Engineer: The target is a polymerase nucleotidyl transferase domain-containing protein, or possibly one domain of it: MPVRSLNSSVLKWPDKEAAVLSLLEWTKEIVKNRDDIVKVGYFGSYARGDWGVGSDLDIIVIVKKSEIPFDKRSAEWDTEGISVPVDLLVYTEEEYENMKTSNSGFCRAIEKEVEWIYPY

The starting binder is a 125-residue nanobody, numbered sequentially rather than by an antibody scheme: QVQLVESGGGLVQAGGSLRLACIASGRISSNFAMAWFRQAPGKEREFVAAITLRDDSTYYGESVKGRFTISRDNAKNTVYLQMNRLKPEDTAVYFCAAAYAIPGLSFTEELAVFWGQGTQVTVSS

How does it sit?

Analyst: All the structures and outcomes here are model predictions, not experimental results. The nanobody covers a target helix, from Lys16 to Leu24, and the final strand and tail, from Glu115 to Tyr120.

In CDR1, Ser29 touches target Tyr120 and shares a backbone hydrogen bond with it, while Asn31 hydrogen-bonds to the backbone of Trp116. CDR1's Phe32 and CDR3's Val113 and Phe114 also gather around Tyr120.

Elsewhere in CDR3, Tyr100 lies against target Leu24, Ile117 and Tyr120 and hydrogen-bonds to the Ile117 backbone. Ile102 meets Val20, Pro103 and Leu105 cover the region around Lys16, and Glu110 and Leu111 rest on Leu21.

Engineer: Call the best design so far the template. Tell me plainly whether changing binder Tyr100 to Gln helps or harms binding.

Analyst: It is predicted to help, and this variant becomes the template. Gln100 gives up target Tyr120 but still reaches Leu24 and Ile117 and keeps the hydrogen bond to the Ile117 backbone. A slimmer polar side chain apparently serves here, though the contacts don't explain the gain.

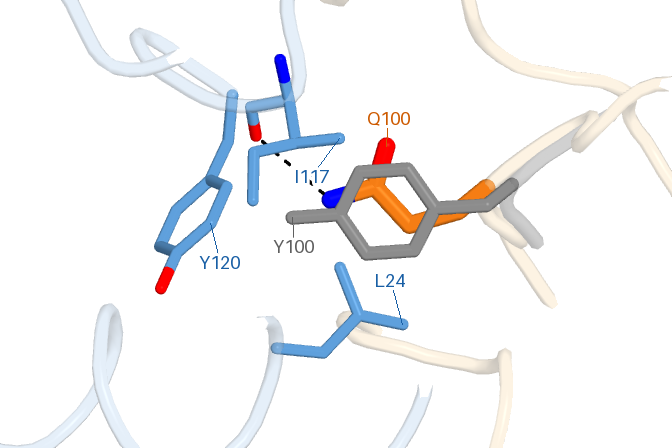
Tyr100 to Gln near target Leu24, Ile117 and Tyr120, with the old side chain gray, the new one orange and target residues blue. Throughout, dashed lines are the polar contacts of just the one model drawn; some don't hold up in repeat predictions, and the text doesn't count them.

Engineer: If Ser29 to Met in CDR1 were the only difference from the template, would binding remain the same?

Analyst: No, predicted binding drops sharply. Serine sits against target Tyr120, backbone bonded to backbone, whereas the methionine variant has no reliable placement. A longer, nonpolar side chain may disturb that close approach.

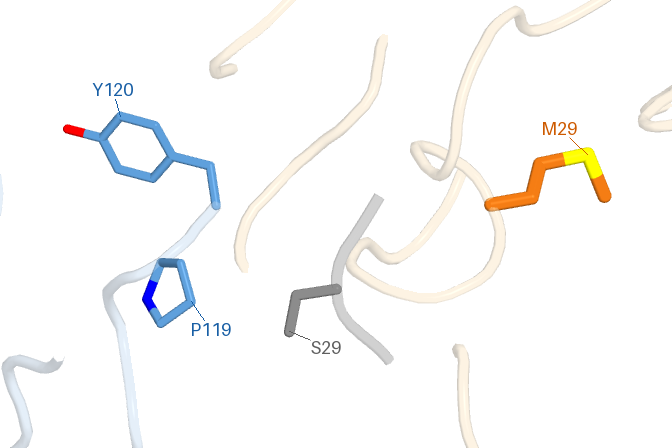
Ser29 to Met, laid onto the template's pose, near target Pro119 and Tyr120.

Engineer: Would I regret ordering Ile28 to Leu, Asn31 to Tyr and Glu110 to Arg together?

Analyst: Not really; predicted binding is about the same, so the template stays. Binder position 28 only grazes target Tyr120 either way, and position 110 keeps its contact with Leu21 despite the reversed charge. Tyr31 trades asparagine's hydrogen bond for contact along Trp116, Ile117 and Tyr118. Binder Ser29 gains a hydrogen bond to the Pro119 backbone but stops nestling against Tyr120. These gains and losses may cancel.

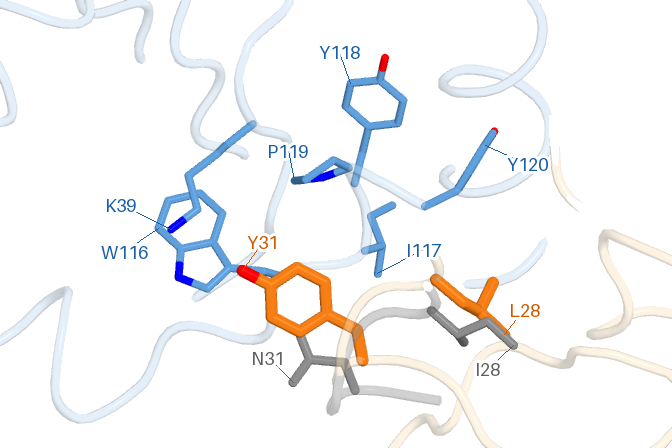
Asn31 to Tyr and Ile28 to Leu, with target Lys39 and Trp116 through Tyr120.

Engineer: Compare the Ser29 to Tyr variant with the template. Which binds more tightly?

Analyst: The template does, in the prediction. The new ring lies against target Pro119 and Tyr120, but the backbone hydrogen bond to Tyr120 disappears, as does binder Glu110's contact with Leu21. The added surface seems a poor exchange for serine's close fit.

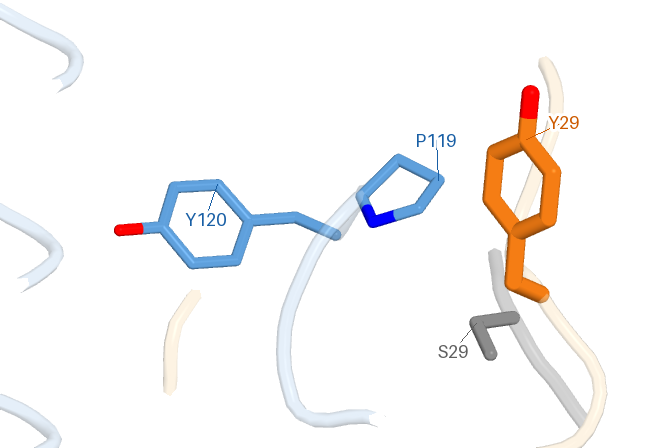
Ser29 to Tyr beside target Pro119 and Tyr120.

Engineer: Do Ile102 to Phe and Leu105 to Glu together raise, lower or preserve binding?

Analyst: They lower predicted binding greatly. In the template, these CDR3 residues cover target Val20, Lys16 and Glu17; the variant has no dependable pose. Phenylalanine might crowd Val20, or glutamate might be repelled by Glu17, but the two effects can't be separated.

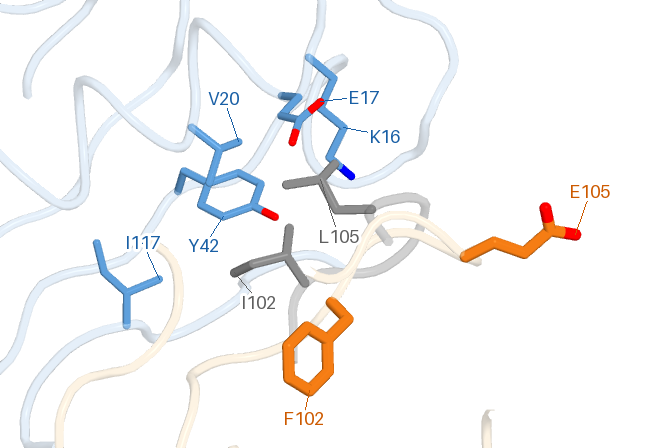
Ile102 to Phe and Leu105 to Glu, laid onto the template's pose, near target Lys16, Glu17 and Val20.

Engineer: Does Gln100 to Phe help or harm?

Analyst: It is predicted to do great harm. Phe100 keeps the contacts with target Leu24 and Ile117 and adds Tyr120, but the hydrogen bond to the Ile117 backbone is gone. Glutamine and tyrosine both have a polar tip to make it, and phenylalanine has none. That bond probably matters more than extra nonpolar contact.

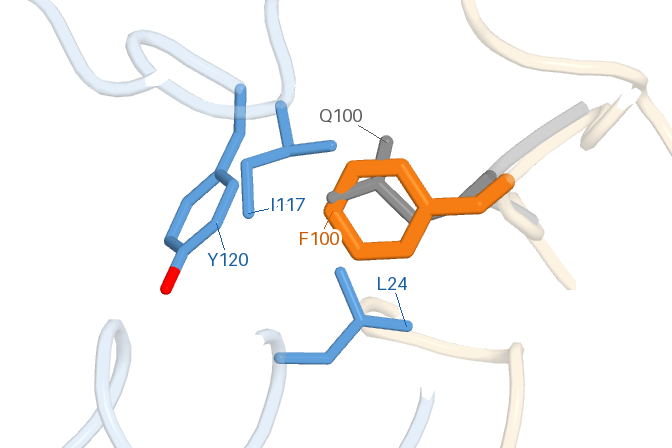
Gln100 to Phe among target Leu24, Ile117 and Tyr120.

Engineer: With Ser29 to Gly and Ile102 to Trp as the only differences, would binding hold steady?

Analyst: No, it is expected to fall steeply. With no trustworthy pose, I can't say what becomes of their contacts with target Tyr120 and Val20. Glycine could loosen CDR1, and tryptophan could be too bulky against the helix. Either or both may be responsible.

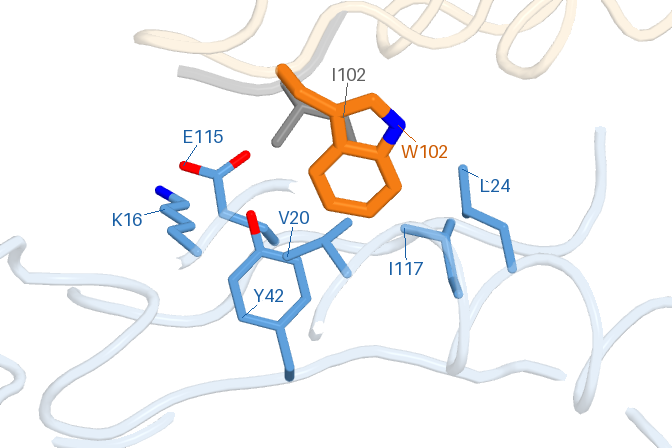
Ile102 to Trp, laid onto the template's pose, near target Lys16, Val20, Leu24 and Ile117.

Engineer: Is Leu105 to His with Leu111 to Trp an order I'd regret?

Analyst: Probably; predicted binding gets much worse. The two CDR3 leucines lie along the target helix, one at Lys16 and Glu17, the other at Leu21. The variant can't be placed with confidence. Rigid rings may fit that surface less well, though neither substitution is isolated.

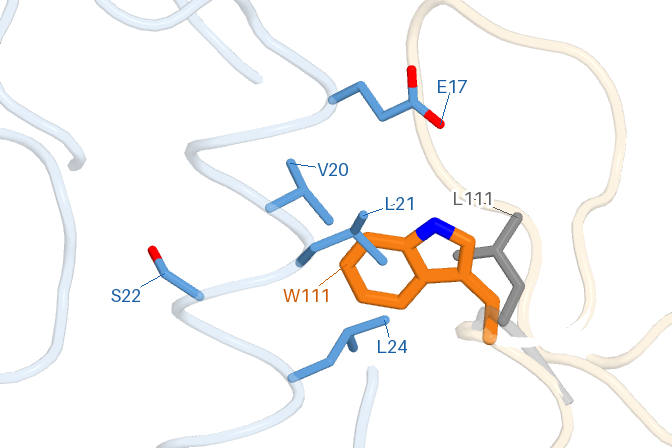
Leu111 to Trp, laid onto the template's pose, near target Glu17, Val20, Leu21 and Leu24.

Engineer: Which binds more tightly, the template or a variant with Ile28 to Leu, Asn31 to Tyr and Gln100 to Tyr?

Analyst: The variant is predicted to, and all three substitutions carry forward. Tyr31 replaces asparagine's bond to target Trp116 with contact against Trp116 and Ile117, plus hydrogen bonds to the backbone of Tyr118 and Pro119. Binder Ser29 loses its snug contact with Tyr120 but adds hydrogen bonds to the backbone there and at Pro119. Leu28 remains peripheral, while Tyr100 keeps the Ile117 bond and regains Tyr120.

Since position 100 is back to its starting residue, the advance over the start belongs to the CDR1 pair, plausibly through a better grip on the target's exposed backbone.

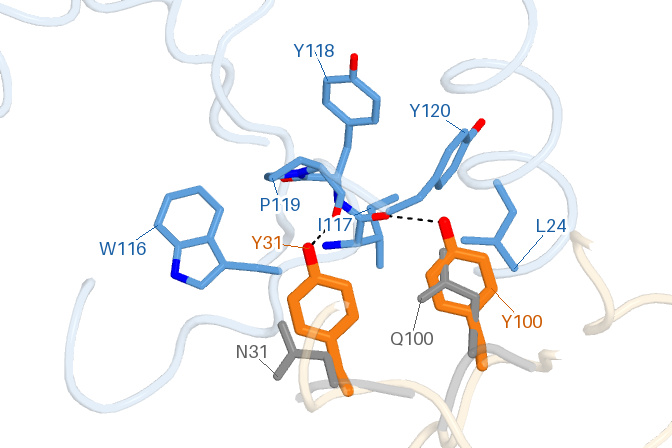
Gln100 to Tyr and Asn31 to Tyr, with target Leu24 and Trp116 through Tyr120.

Engineer: What do Tyr31 to Trp and Glu110 to Arg together do to binding?

Analyst: They raise it in the prediction, giving a new template. Trp31 spreads across target Trp116, Ile117, Tyr118 and Pro119, keeping the hydrogen bond to the Pro119 backbone but not the one to Tyr118. Arg110 rests on Leu21, as glutamate did. Binder Tyr100 loses contact with Tyr120, and Leu111 with Leu21. The broader ring may suit the extended strand, but the credit belongs to the pair.

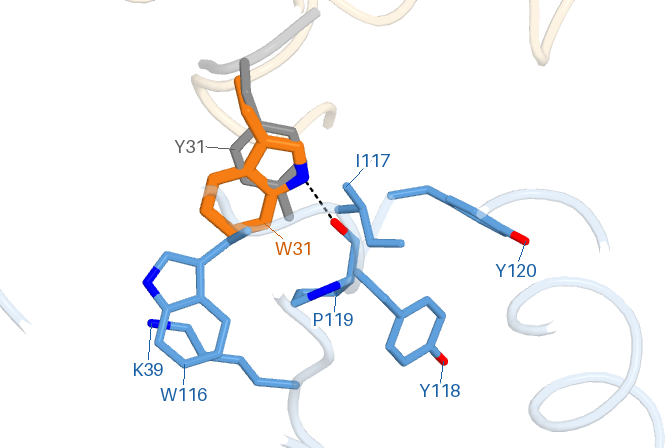
Tyr31 to Trp beside target Lys39 and Trp116 through Tyr120.

Engineer: Plainly, do Arg27 to Tyr and Tyr100 to Val help or harm?

Analyst: They harm modelled binding severely, leaving no convincing pose. In the template, CDR1's Arg27 only brushes target Tyr120, while Tyr100 meets Leu24 and bonds to Ile117. Valine is short and lacks a polar tip, making it the likelier cause, though position 27 may contribute.

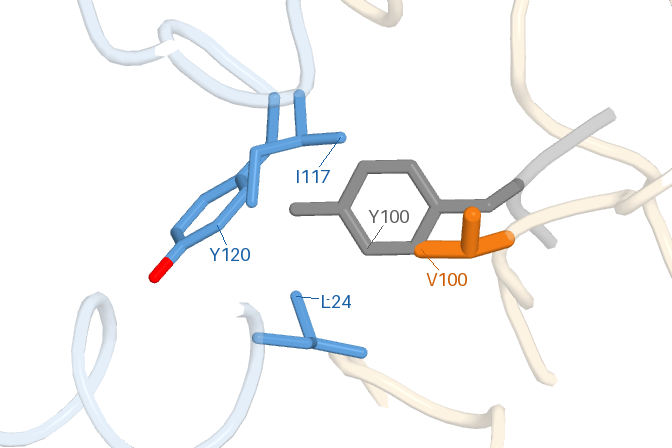
Tyr100 to Val near target Leu24, Ile117 and Tyr120.

Engineer: Would binding remain the same with Tyr100 to Ala and Val113 to Leu?

Analyst: No, the prediction is a large decrease. Ala100 still touches target Leu24 but loses Ile117, hydrogen bond included. Leu113 meets Tyr120 as valine did, and binder Leu111 regains Leu21. The lost bond fits the earlier pattern, although the leucine substitution can't be cleared.

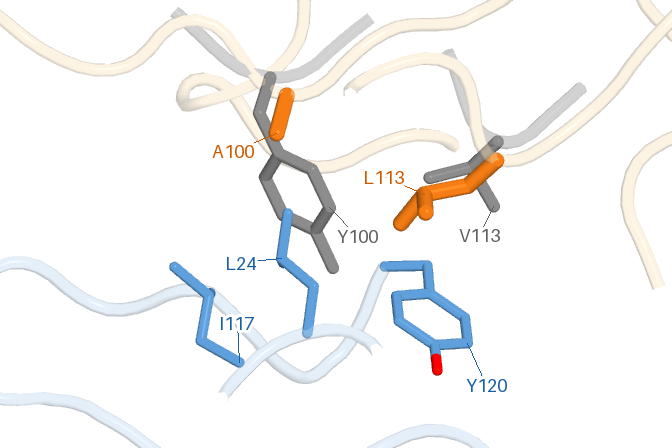
Tyr100 to Ala and Val113 to Leu, with target Leu24, Ile117 and Tyr120.

Engineer: Would I regret Leu28 to Ile with Thr108 to Asp?

Analyst: Probably; computed binding is far weaker. CDR3's Thr108 hardly reaches target Glu17, and aspartate puts a negative charge close to that acid. Binder Arg110 gains a salt bridge with Glu17, evidently without rescuing the variant.

Position 28 stays marginal, yet CDR1 shifts. Ser29 swaps its added bonds to the Pro119 and Tyr120 backbone for simple contact with Tyr120, and Trp31 trades Ile117 for Glu115. Repulsion, the shift or both could account for the drop.

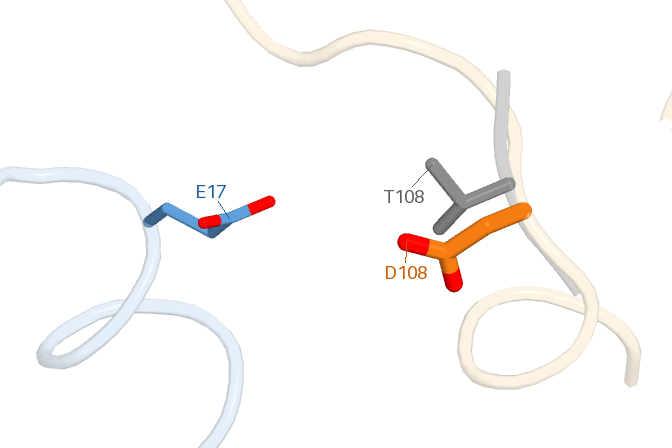
Thr108 to Asp beside target Glu17.

Engineer: Between the Trp31 to Gly variant and the template, which binds more tightly?

Analyst: The template is predicted to. Glycine makes no lasting contact where tryptophan covered target Trp116 through Pro119, and binder Ser29 loses its added backbone-directed bonds. Binder Arg54 finds a salt bridge with Glu115, Tyr100 regains Tyr120 and Leu111 regains Leu21, but these don't compensate. This single substitution shows that Trp31 contributes, perhaps partly by positioning Ser29.

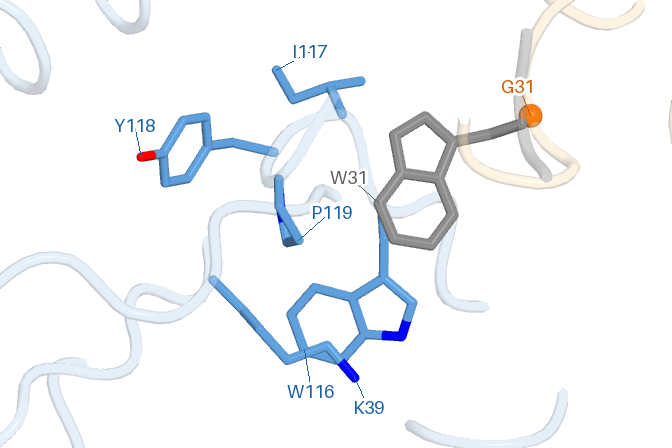
Trp31 to Gly beside target Lys39 and Trp116 through Pro119.

Engineer: Does Tyr100 to Phe raise, lower or preserve binding?

Analyst: It lowers predicted binding drastically, and the pose becomes uncertain. The template's tyrosine meets target Leu24 and Ile117, and the substitution removes only its hydroxyl. That strongly suggests the hydrogen bond to the Ile117 backbone is an anchor.

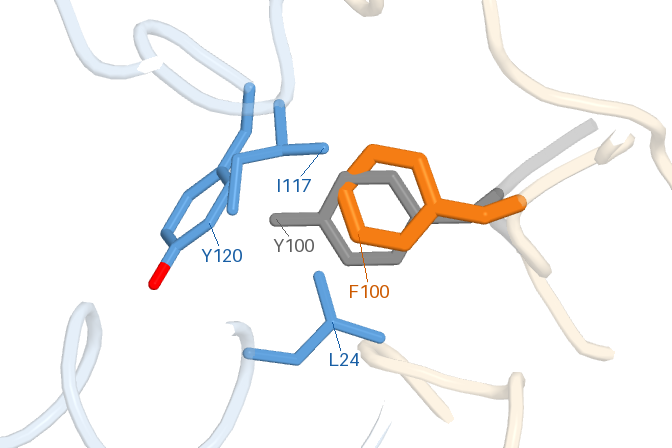
Tyr100 to Phe near target Leu24, Ile117 and Tyr120.

Engineer: Is Phe32 to Lys a help or a harm?

Analyst: A major harm, by the prediction. Phe32 rests against target Tyr120, and with lysine there is no credible pose. A flexible, charged side chain probably can't replace the ring, which may also help shape CDR1.

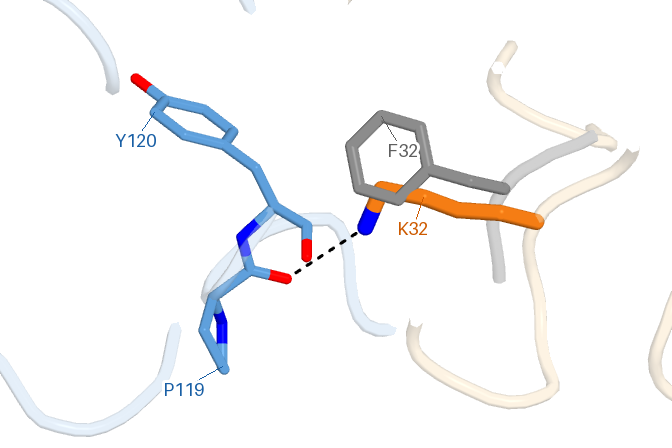
Phe32 to Lys near target Pro119 and Tyr120.

Engineer: If Phe32 to Leu, Tyr100 to Lys and Pro103 to Ile came together, would binding be unchanged?

Analyst: No, it is predicted to fall a long way, with no settled placement. In the template, Phe32 meets target Tyr120, Tyr100 holds Leu24 and Ile117, and Pro103 touches Glu115 while its backbone bonds to Lys16. The variant removes two aromatic rings, puts a charge by nonpolar residues and gives up proline's rigidity, so no single cause stands out.

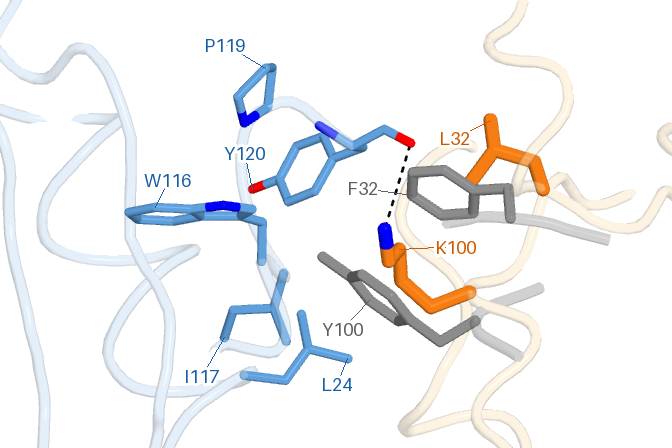
Tyr100 to Lys and Phe32 to Leu, with target Leu24, Trp116, Ile117, Pro119 and Tyr120.

Engineer: Which design comes out best overall?

Analyst: The one that differs from the start by Ile28 to Leu, Asn31 to Trp and Glu110 to Arg. Its predicted binding is far better than the start's, and its interface is modelled with confidence. Its sequence is: QVQLVESGGGLVQAGGSLRLACIASGRLSSWFAMAWFRQAPGKEREFVAAITLRDDSTYYGESVKGRFTISRDNAKNTVYLQMNRLKPEDTAVYFCAAAYAIPGLSFTERLAVFWGQGTQVTVSS

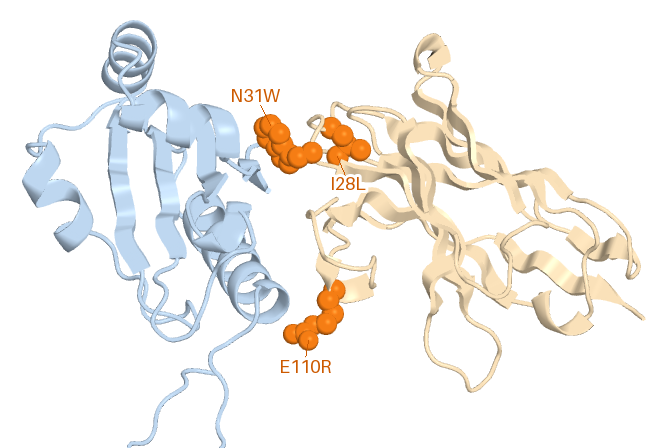
The final complex, with the target pale blue, the binder pale orange and side chains that differ from the start as orange spheres.

Engineer: So what does this target want from a binder?

Analyst: The predictions favor a grip on the backbone of its final strand and tail, supported by nonpolar contact with the helix. Binder position 100 does best with a long, neutral, polar-tipped side chain, tyrosine or glutamine, that bonds to target Ile117. They also favor a large aromatic at 31, a small serine at 29, and Phe32 against target Tyr120, alongside binder Val113 and Phe114.

On the helix side, they favor keeping binder Ile102, Pro103, Leu105 and Leu111, though these change only in combinations. Leu28 and Arg110 belong to the best design without having isolated benefits.

They disfavor losing the polar tip at 100, enlarging 29, stripping the side chain from 31 or putting lysine at 32. More tentatively, they argue against bulky rings along the helix and acidic residues near target Glu17.